Biochemist: How does this 67-residue minibinder sit on its target, the flagellar hook-basal body protein FliE from Buchnera aphidicola?

Target: MFIDNIYDQNIYTNIDFLDTNKQKNKKSNNFINHFQKALGEISNIQNNSKKNIEKFQSNHSDISLNDIMINLQKSSISIELAIQVRNRIISAYKEIMNQQI

Starting design: PSKSEILFAVHKKHVEAAEKLVKEVEEKKKAGDDSPEAKKAHKKALKALLEVADSGDEVTKELRKEL

This is the structural model for those sequences.
């Protein structure tokens, strides 16, 4: 029984190693998915800001202009970072395509 | 430059304009200024913030297309 438990441990260790490699590939796909999700969150911030401004004009909301400005500034920084990430993705792709020549 | 980078440059100009107008509104509010000029400054700031949101959405949509 103890020898069988040792074999089971070795099997689980090998499975964890293979899952780690699959998780690295899954992490690469998850990076693109997280990036797309982050772009969606930026759009949500912008749309929520528009809704708050429209409600404020109709005397519905008591939201300060400073709070709206801060959220839009954060959105703008996030857009700038997203553009830089896109540029690095494009540069990495071009490097790979040049190496095939 | 890419289309999203061109649109972001326009967006940043809108952000800068809105920052100045919001700062002006906050200074008038802090001084207790409730004049017609303060109300006009407030409306200007709201329009500038709408332009920031609209131009930011345009950049984001373009960036998503480029992926």
């Amino acid at each position: 029984m103890f020898i069988d438990n040792i074999y089971d441990q070795n099997i689980y260790t090998n499975i964890d190693f293979l899952d780690t490699n699959k998780q690295k590939n899954k992490k690469s796909n998850n990076f693109i998915n997280h990036f797309q999700k982050a772009l969606g969150e930026i759009s949500n911030i912008q749309n929520n800001s528009k809704k708050n401004i429209e409600k404020f004009q109709s005397n519905h909301s008591d939201i300060s202009l400073n709070d709206i400005m801060i959220n839009l500034q954060k959105s703008s920084i996030s857009i700038e970072l997203a553009i830089q990430v896109r540029n690095r993705i494009i540069s990495a792709y071009k490097e790979i395509m040049n190496q095939q020549i | 430059p890419s289309k999203s980078e061109i649109l972001f440059a326009v967006h940043k100009k809108h952000v800068e304009a809105a920052e100045k107008l919001v700062k002006e509104v906050e200074e008038k509010k802090k001084a207790g200024d409730d004049s017609p000029e303060a109300k006009k400054a407030h409306k200007k700031a709201l329009k500038a913030l709408l332009e920031v949101a609209d131009s930011g959405d345009e950049v984001t949509k373009e960036l998503r297309k480029e992926l």

Structural biologist: All structures and binding effects here are computed, not measured. The binder lays two helices against FliE. On helix 1, Phe8 meets target Ile79, Glu80 and Ile83, while Ala18 and Val22 cover target Met69. On helix 2, Leu46, Leu49 and Leu63 follow a largely hydrophobic surface, and Asp54 and Glu66 form salt bridges with target Lys50 and Arg86.

Biochemist: The first trial is L63I. The leucine touches target Leu39, Ala82, Ile83 and Arg86.

Structural biologist: The calculation slightly favors it, and it is kept. Isoleucine holds those contacts and adds target Phe35, so its branching may suit this hydrophobic patch a little better.

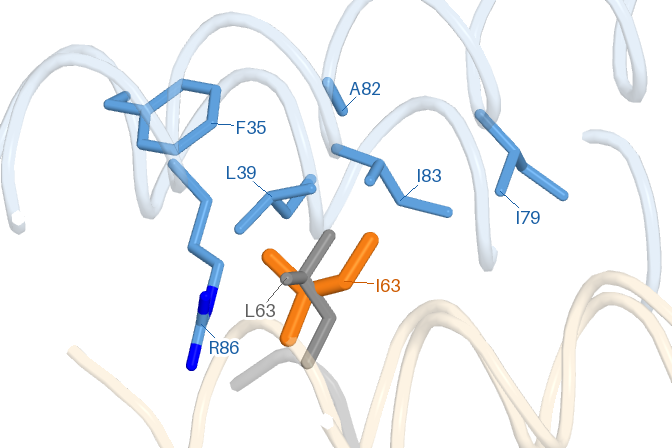
L63I, with the old side chain gray, the new one orange, and target residues including Phe35, Leu39 and Ile83 blue. Throughout, dashed lines are the polar contacts of just the one model drawn; the text goes by what most predictions agree on, which may be fewer bonds.

Biochemist: What about D57N on helix 2? The aspartate hydrogen-bonds to target Ser43 and, through its backbone, Gln46.

Structural biologist: Predicted affinity barely moves, so it is dropped. Asparagine rests against target Gln46 without those bonds, suggesting the charge is dispensable.

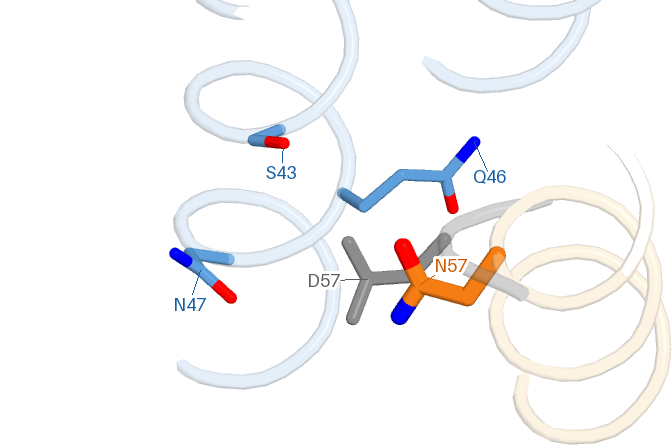
D57N beside target Ser43, Gln46 and Asn47.

Biochemist: And I63M, in the patch around target Phe35, Leu39 and Ile83?

Structural biologist: That is predicted to be harmful, so isoleucine stays. Methionine misses target Phe35, but so does leucine; the cost may instead lie in confining a more flexible chain.

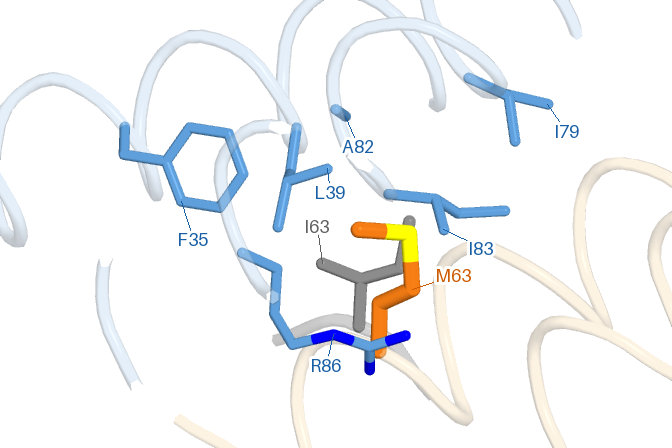
I63M among target Phe35, Leu39 and Ile83.

Biochemist: T60I replaces a helix 2 threonine lying against target Leu39.

Structural biologist: It is computed to be neutral and is set aside. Isoleucine also reaches target Ile42 and Ile79, but binder His42 and Leu49 lose target Leu65, perhaps offsetting that.

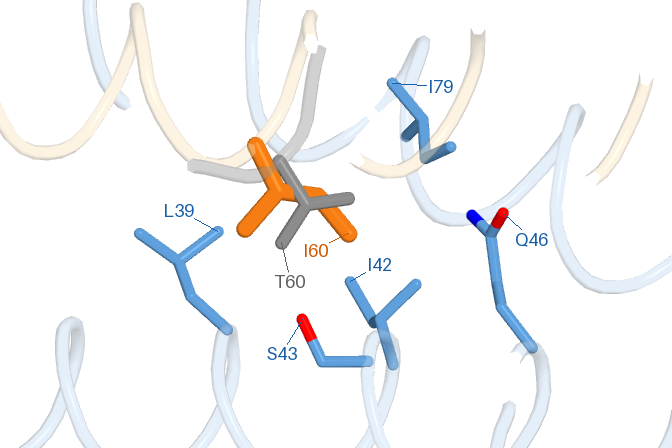
T60I near target Leu39, Ile42 and Ile79.

Biochemist: How do E19A, H42E and D57N fare together? Glu19, on helix 1, touches target Met69 and hydrogen-bonds to Gln73. His42, on helix 2, touches target Phe56 and Leu65, and Asp57 bonds to target Ser43 and Gln46.

Structural biologist: They are expected to enhance affinity, giving the best design so far. Ala19 retains target Met69, Glu42 retains target Phe56, and Asn57 keeps the backbone bond to target Gln46. Binder Leu49 gains target Ile53. These contacts don't clearly explain the gain, and no single mutation can be credited.

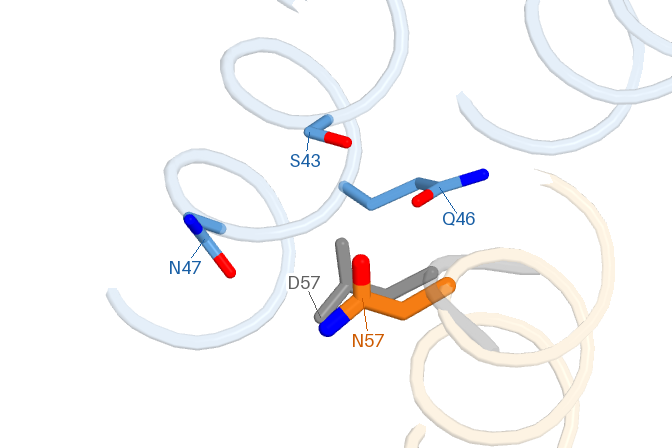
D57N with target Ser43, Gln46 and Asn47.

Biochemist: What if I63L restores leucine where isoleucine touches target Phe35 and its neighbors?

Structural biologist: The prediction is about the same, and Ile63 remains. Leucine gives up only target Phe35, so that contact seems worth little here.

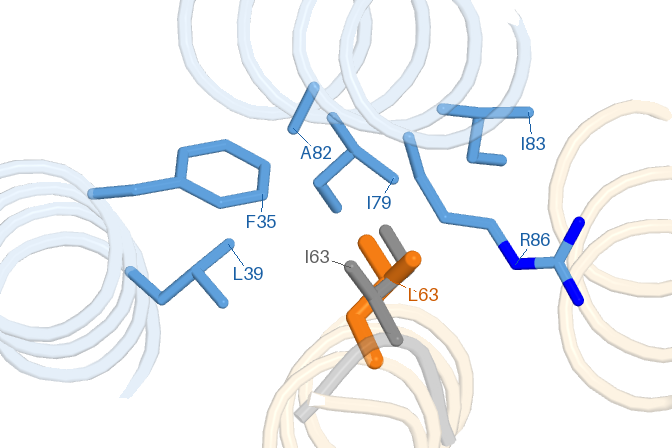
I63L among target Phe35, Leu39 and Ile83.

Biochemist: A53D changes a helix 2 alanine that rests on target Lys50.

Structural biologist: It is predicted to be harmless, but isn't kept. Aspartate touches target Leu72 and forms no salt bridge with the lysine, which may be why its charge adds nothing.

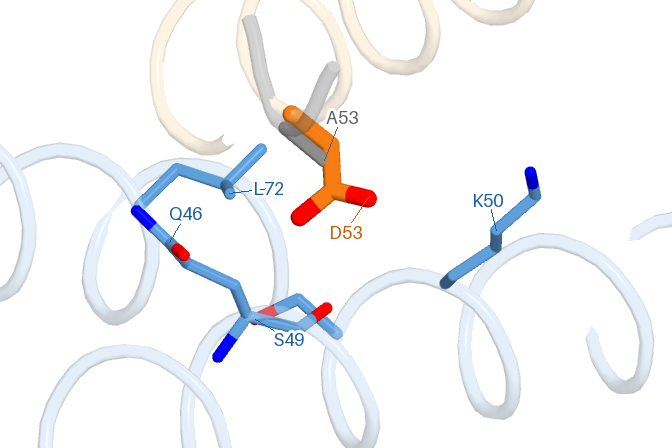
A53D near target Gln46, Lys50 and Leu72.

Biochemist: And A17E, on helix 1, where alanine has no lasting contact with FliE?

Structural biologist: No change in affinity is expected, and alanine stays. Glutamate finds no partner either, probably because it lies outside the interface.

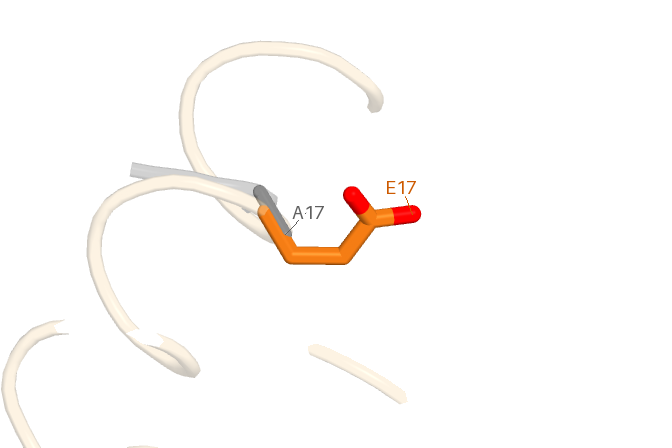
A17E, with no target residue close enough to draw.

Biochemist: L50V shortens a helix 2 leucine lying across target Lys50 and Ile53.

Structural biologist: The calculation is indifferent, so leucine is retained. Valine reaches only target Ile53, suggesting that contact with the lysine is expendable.

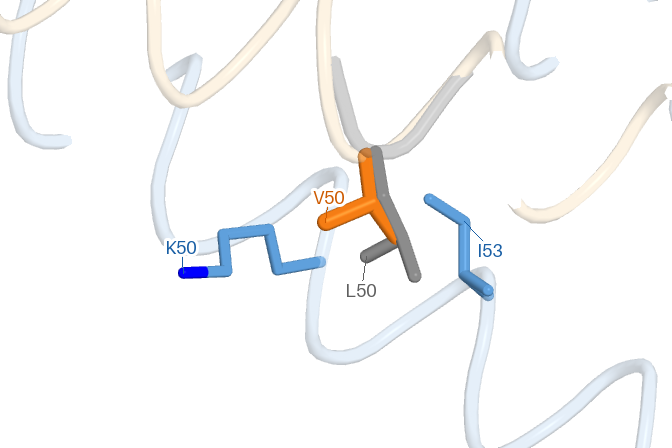
L50V beside target Lys50 and Ile53.

Biochemist: Take A41V, L50Y and I63L together. Ala41, on helix 2, has no stable partner, Leu50 touches target Lys50 and Ile53, and Ile63 fills the target's Phe35 patch.

Structural biologist: The set is predicted to be neutral and isn't adopted. Val41 remains unengaged, Tyr50 keeps leucine's partners, and Leu63 holds just target Leu39 and Ile83. New hydrogen bonds from binder Ser2 and Ser4 to target Arg86 may compensate.

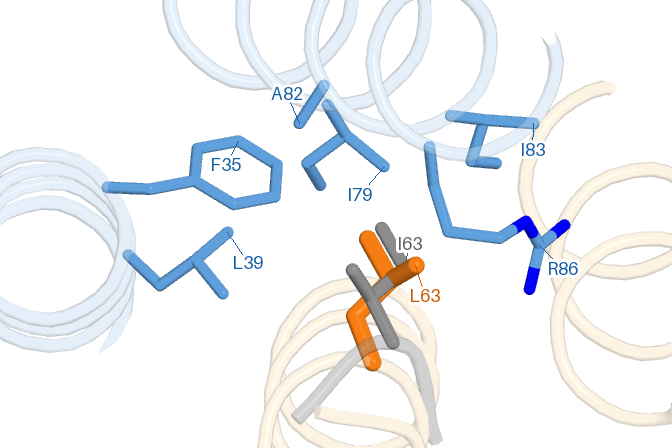
I63L near target Leu39, Ile83 and Arg86.

Biochemist: What about E5S? That helix 1 glutamate hydrogen-bonds to target Asn87.

Structural biologist: Computed binding hardly changes, and Glu5 stays. Serine loses the bond and only grazes target Ile83, so the bond probably contributes little.

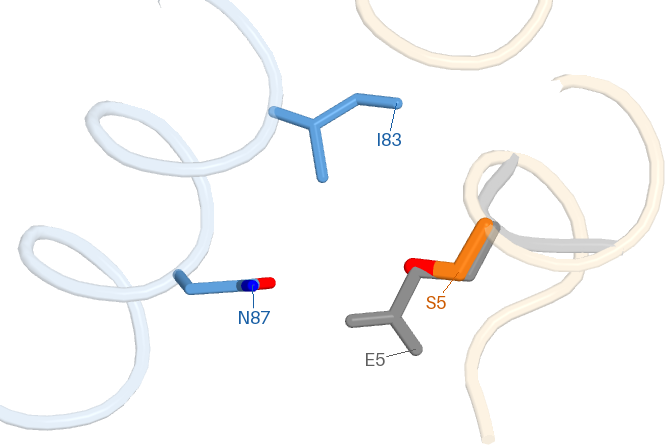
E5S near target Ile83 and Asn87.

Biochemist: How does T60I do on the best design so far, where threonine again touches target Leu39?

Structural biologist: Here it is predicted to be slightly helpful and is carried forward. Isoleucine spans target Leu39, Ile42, Ser43 and Ile79, and binder Asn57 now bonds to target Gln46 through its side chain. Fuller hydrophobic packing may help, though the earlier neutral result suggests it depends on the surrounding sequence.

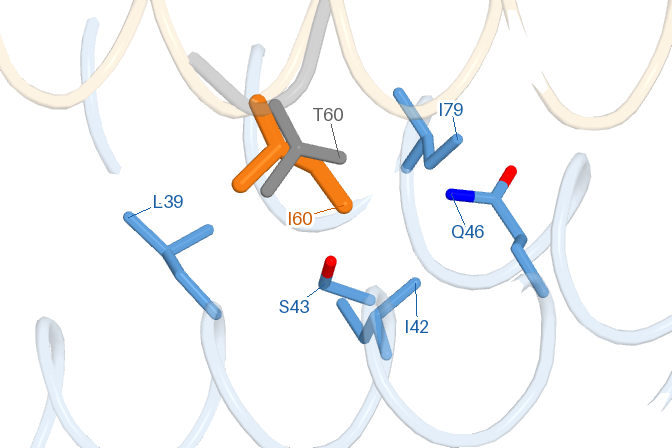
T60I among target Leu39, Ile42, Ser43 and Ile79.

Biochemist: Consider E42L, I60T and I63L. Glu42 touches target Phe56, and the isoleucines occupy adjoining patches around target Leu39.

Structural biologist: The calculation disfavors the combination, which is discarded. Leu42 still meets target Phe56, Thr60 loses target Leu39 but hydrogen-bonds to Ser43, and Leu63 loses target Phe35. Thinner hydrophobic packing is a plausible cause, but the mutations' shares can't be separated.

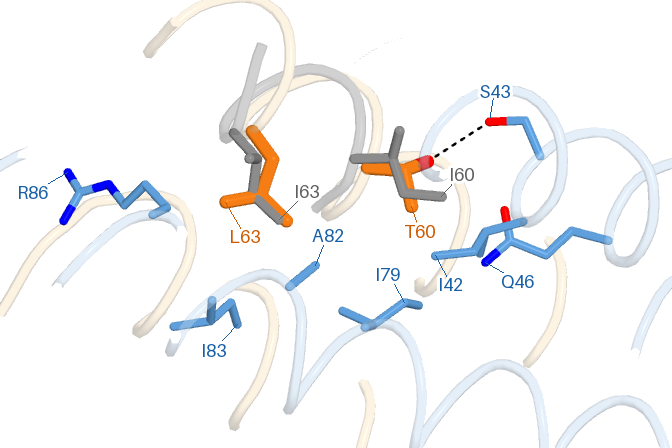
I63L and I60T near target Ile42, Ser43, Ile79 and Ile83.

Biochemist: And S4Y, V15M and R64M? On helix 1, Ser4 skims target Ile83 and Arg86, and Val15 skims target Met69, Gln73 and Ser76. On helix 2, Arg64 hydrogen-bonds to target Gln36 and touches Leu39.

Structural biologist: Together they are expected to reduce affinity, and none is kept. Tyr4 bonds to target Arg86 and Asn87, and Met15 contacts target Met69, Leu72 and Gln73. However, Met64 loses the bonds to target Gln36, and binder Ala18, Ala19 and Val22 all leave target Met69. Added bulk may displace helix 1, though no mutation is isolated.

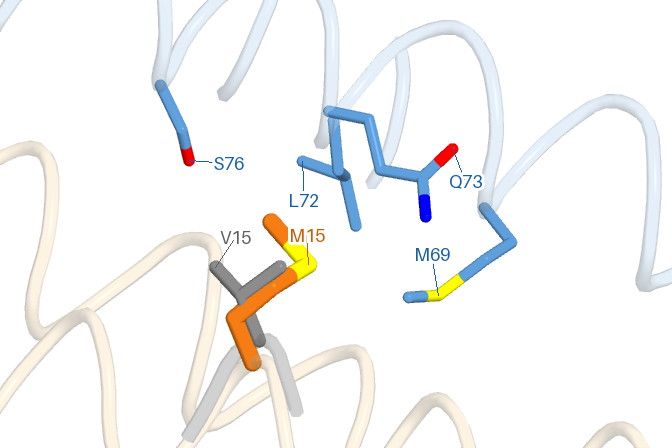
V15M beside target Met69, Leu72, Gln73 and Ser76.

Biochemist: A53S adds a hydroxyl where alanine now touches target Gln46 and Lys50.

Structural biologist: It makes little predicted difference and is left out. Serine bonds to the backbone of target Gln46 while binder Asn57 loses its bond to that residue, possibly an even trade.

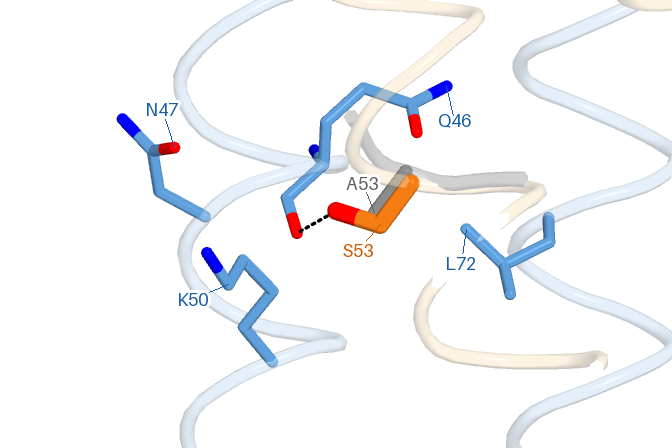
A53S near target Gln46, Asn47 and Lys50.

Biochemist: L50R puts a charge where leucine meets target Lys50 and Ile53.

Structural biologist: Modelled affinity holds level, so leucine stays. Arginine forms a salt bridge with target Glu54 but sits near the target's positive Lys50; attraction and repulsion may cancel.

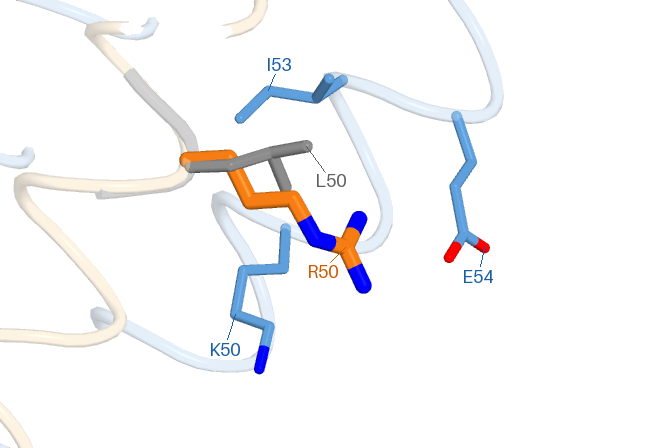
L50R with target Lys50, Ile53 and Glu54.

Biochemist: With binder Ile60 in place, what does I63L alone do? Ile63 still touches target Phe35, Leu39, Ala82, Ile83 and Arg86.

Structural biologist: It is predicted to be harmless, though not adopted. Leucine lets go of target Phe35 and Ala82, and the remaining packing apparently suffices.

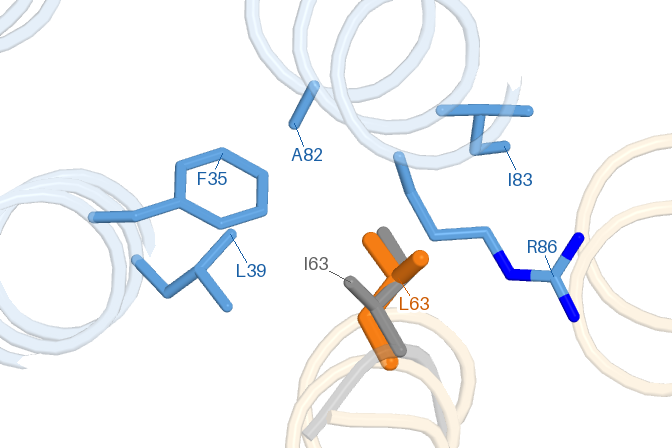
I63L among target Phe35, Leu39, Ala82 and Ile83.

Biochemist: And L50K, replacing the leucine against target Lys50 and Ile53?

Structural biologist: The calculation shows no real preference, and leucine is retained. The binder's new lysine lies against the target's Lys50 and loses Ile53, again suggesting a tolerant position.

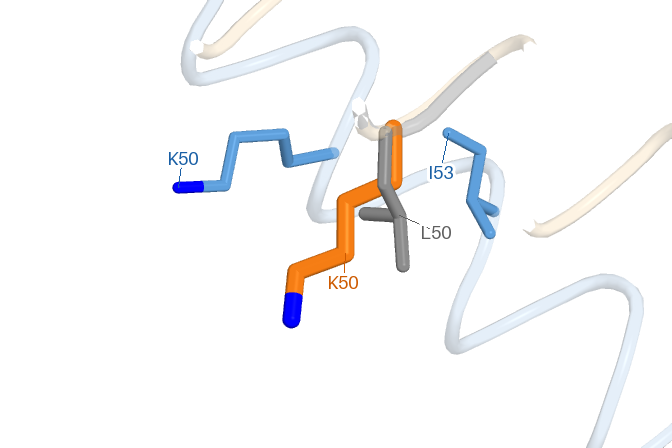
L50K beside target Lys50 and Ile53.

Biochemist: Which design is best overall?

Structural biologist: The one carrying E19A, H42E, D57N, T60I and L63I. The calculation favors it over the start by a large margin, and its interface is predicted with confidence.

Final design: PSKSEILFAVHKKHVEAAAKLVKEVEEKKKAGDDSPEAKKAEKKALKALLEVADSGNEVIKEIRKEL

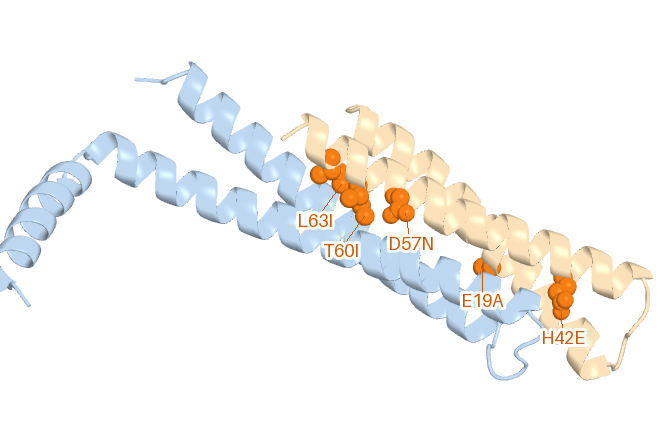
The final complex, with the target pale blue, the binder pale orange, and side chains that differ from the start as orange spheres.

Biochemist: So what does FliE want from a binder?

Structural biologist: The predictions favor a long hydrophobic face. Binder Phe8 and Val59 cover target Ile79 and Ile83, while Val22, Leu46 and Leu49 cover the region around target Leu65 and Met69, although none of these is varied. Isoleucine has a slight, context-dependent edge at binder positions 60 and 63, with leucine nearly equivalent at 63.

Binder Ala19, Glu42 and Asn57 are favored as a group. Polar contacts complete the modelled interface: Asn57 with target Gln46, Arg64 with target Gln36, and Asp54 and Glu66 with target Lys50 and Arg86. Binder position 50 accepts varied chemistry, and the mutations at 5, 17 and 53 gain nothing.

The predictions argue against methionine at 63, against combining Leu42 with the loss of both isoleucines, and against enlarging positions 4 and 15 while removing Arg64.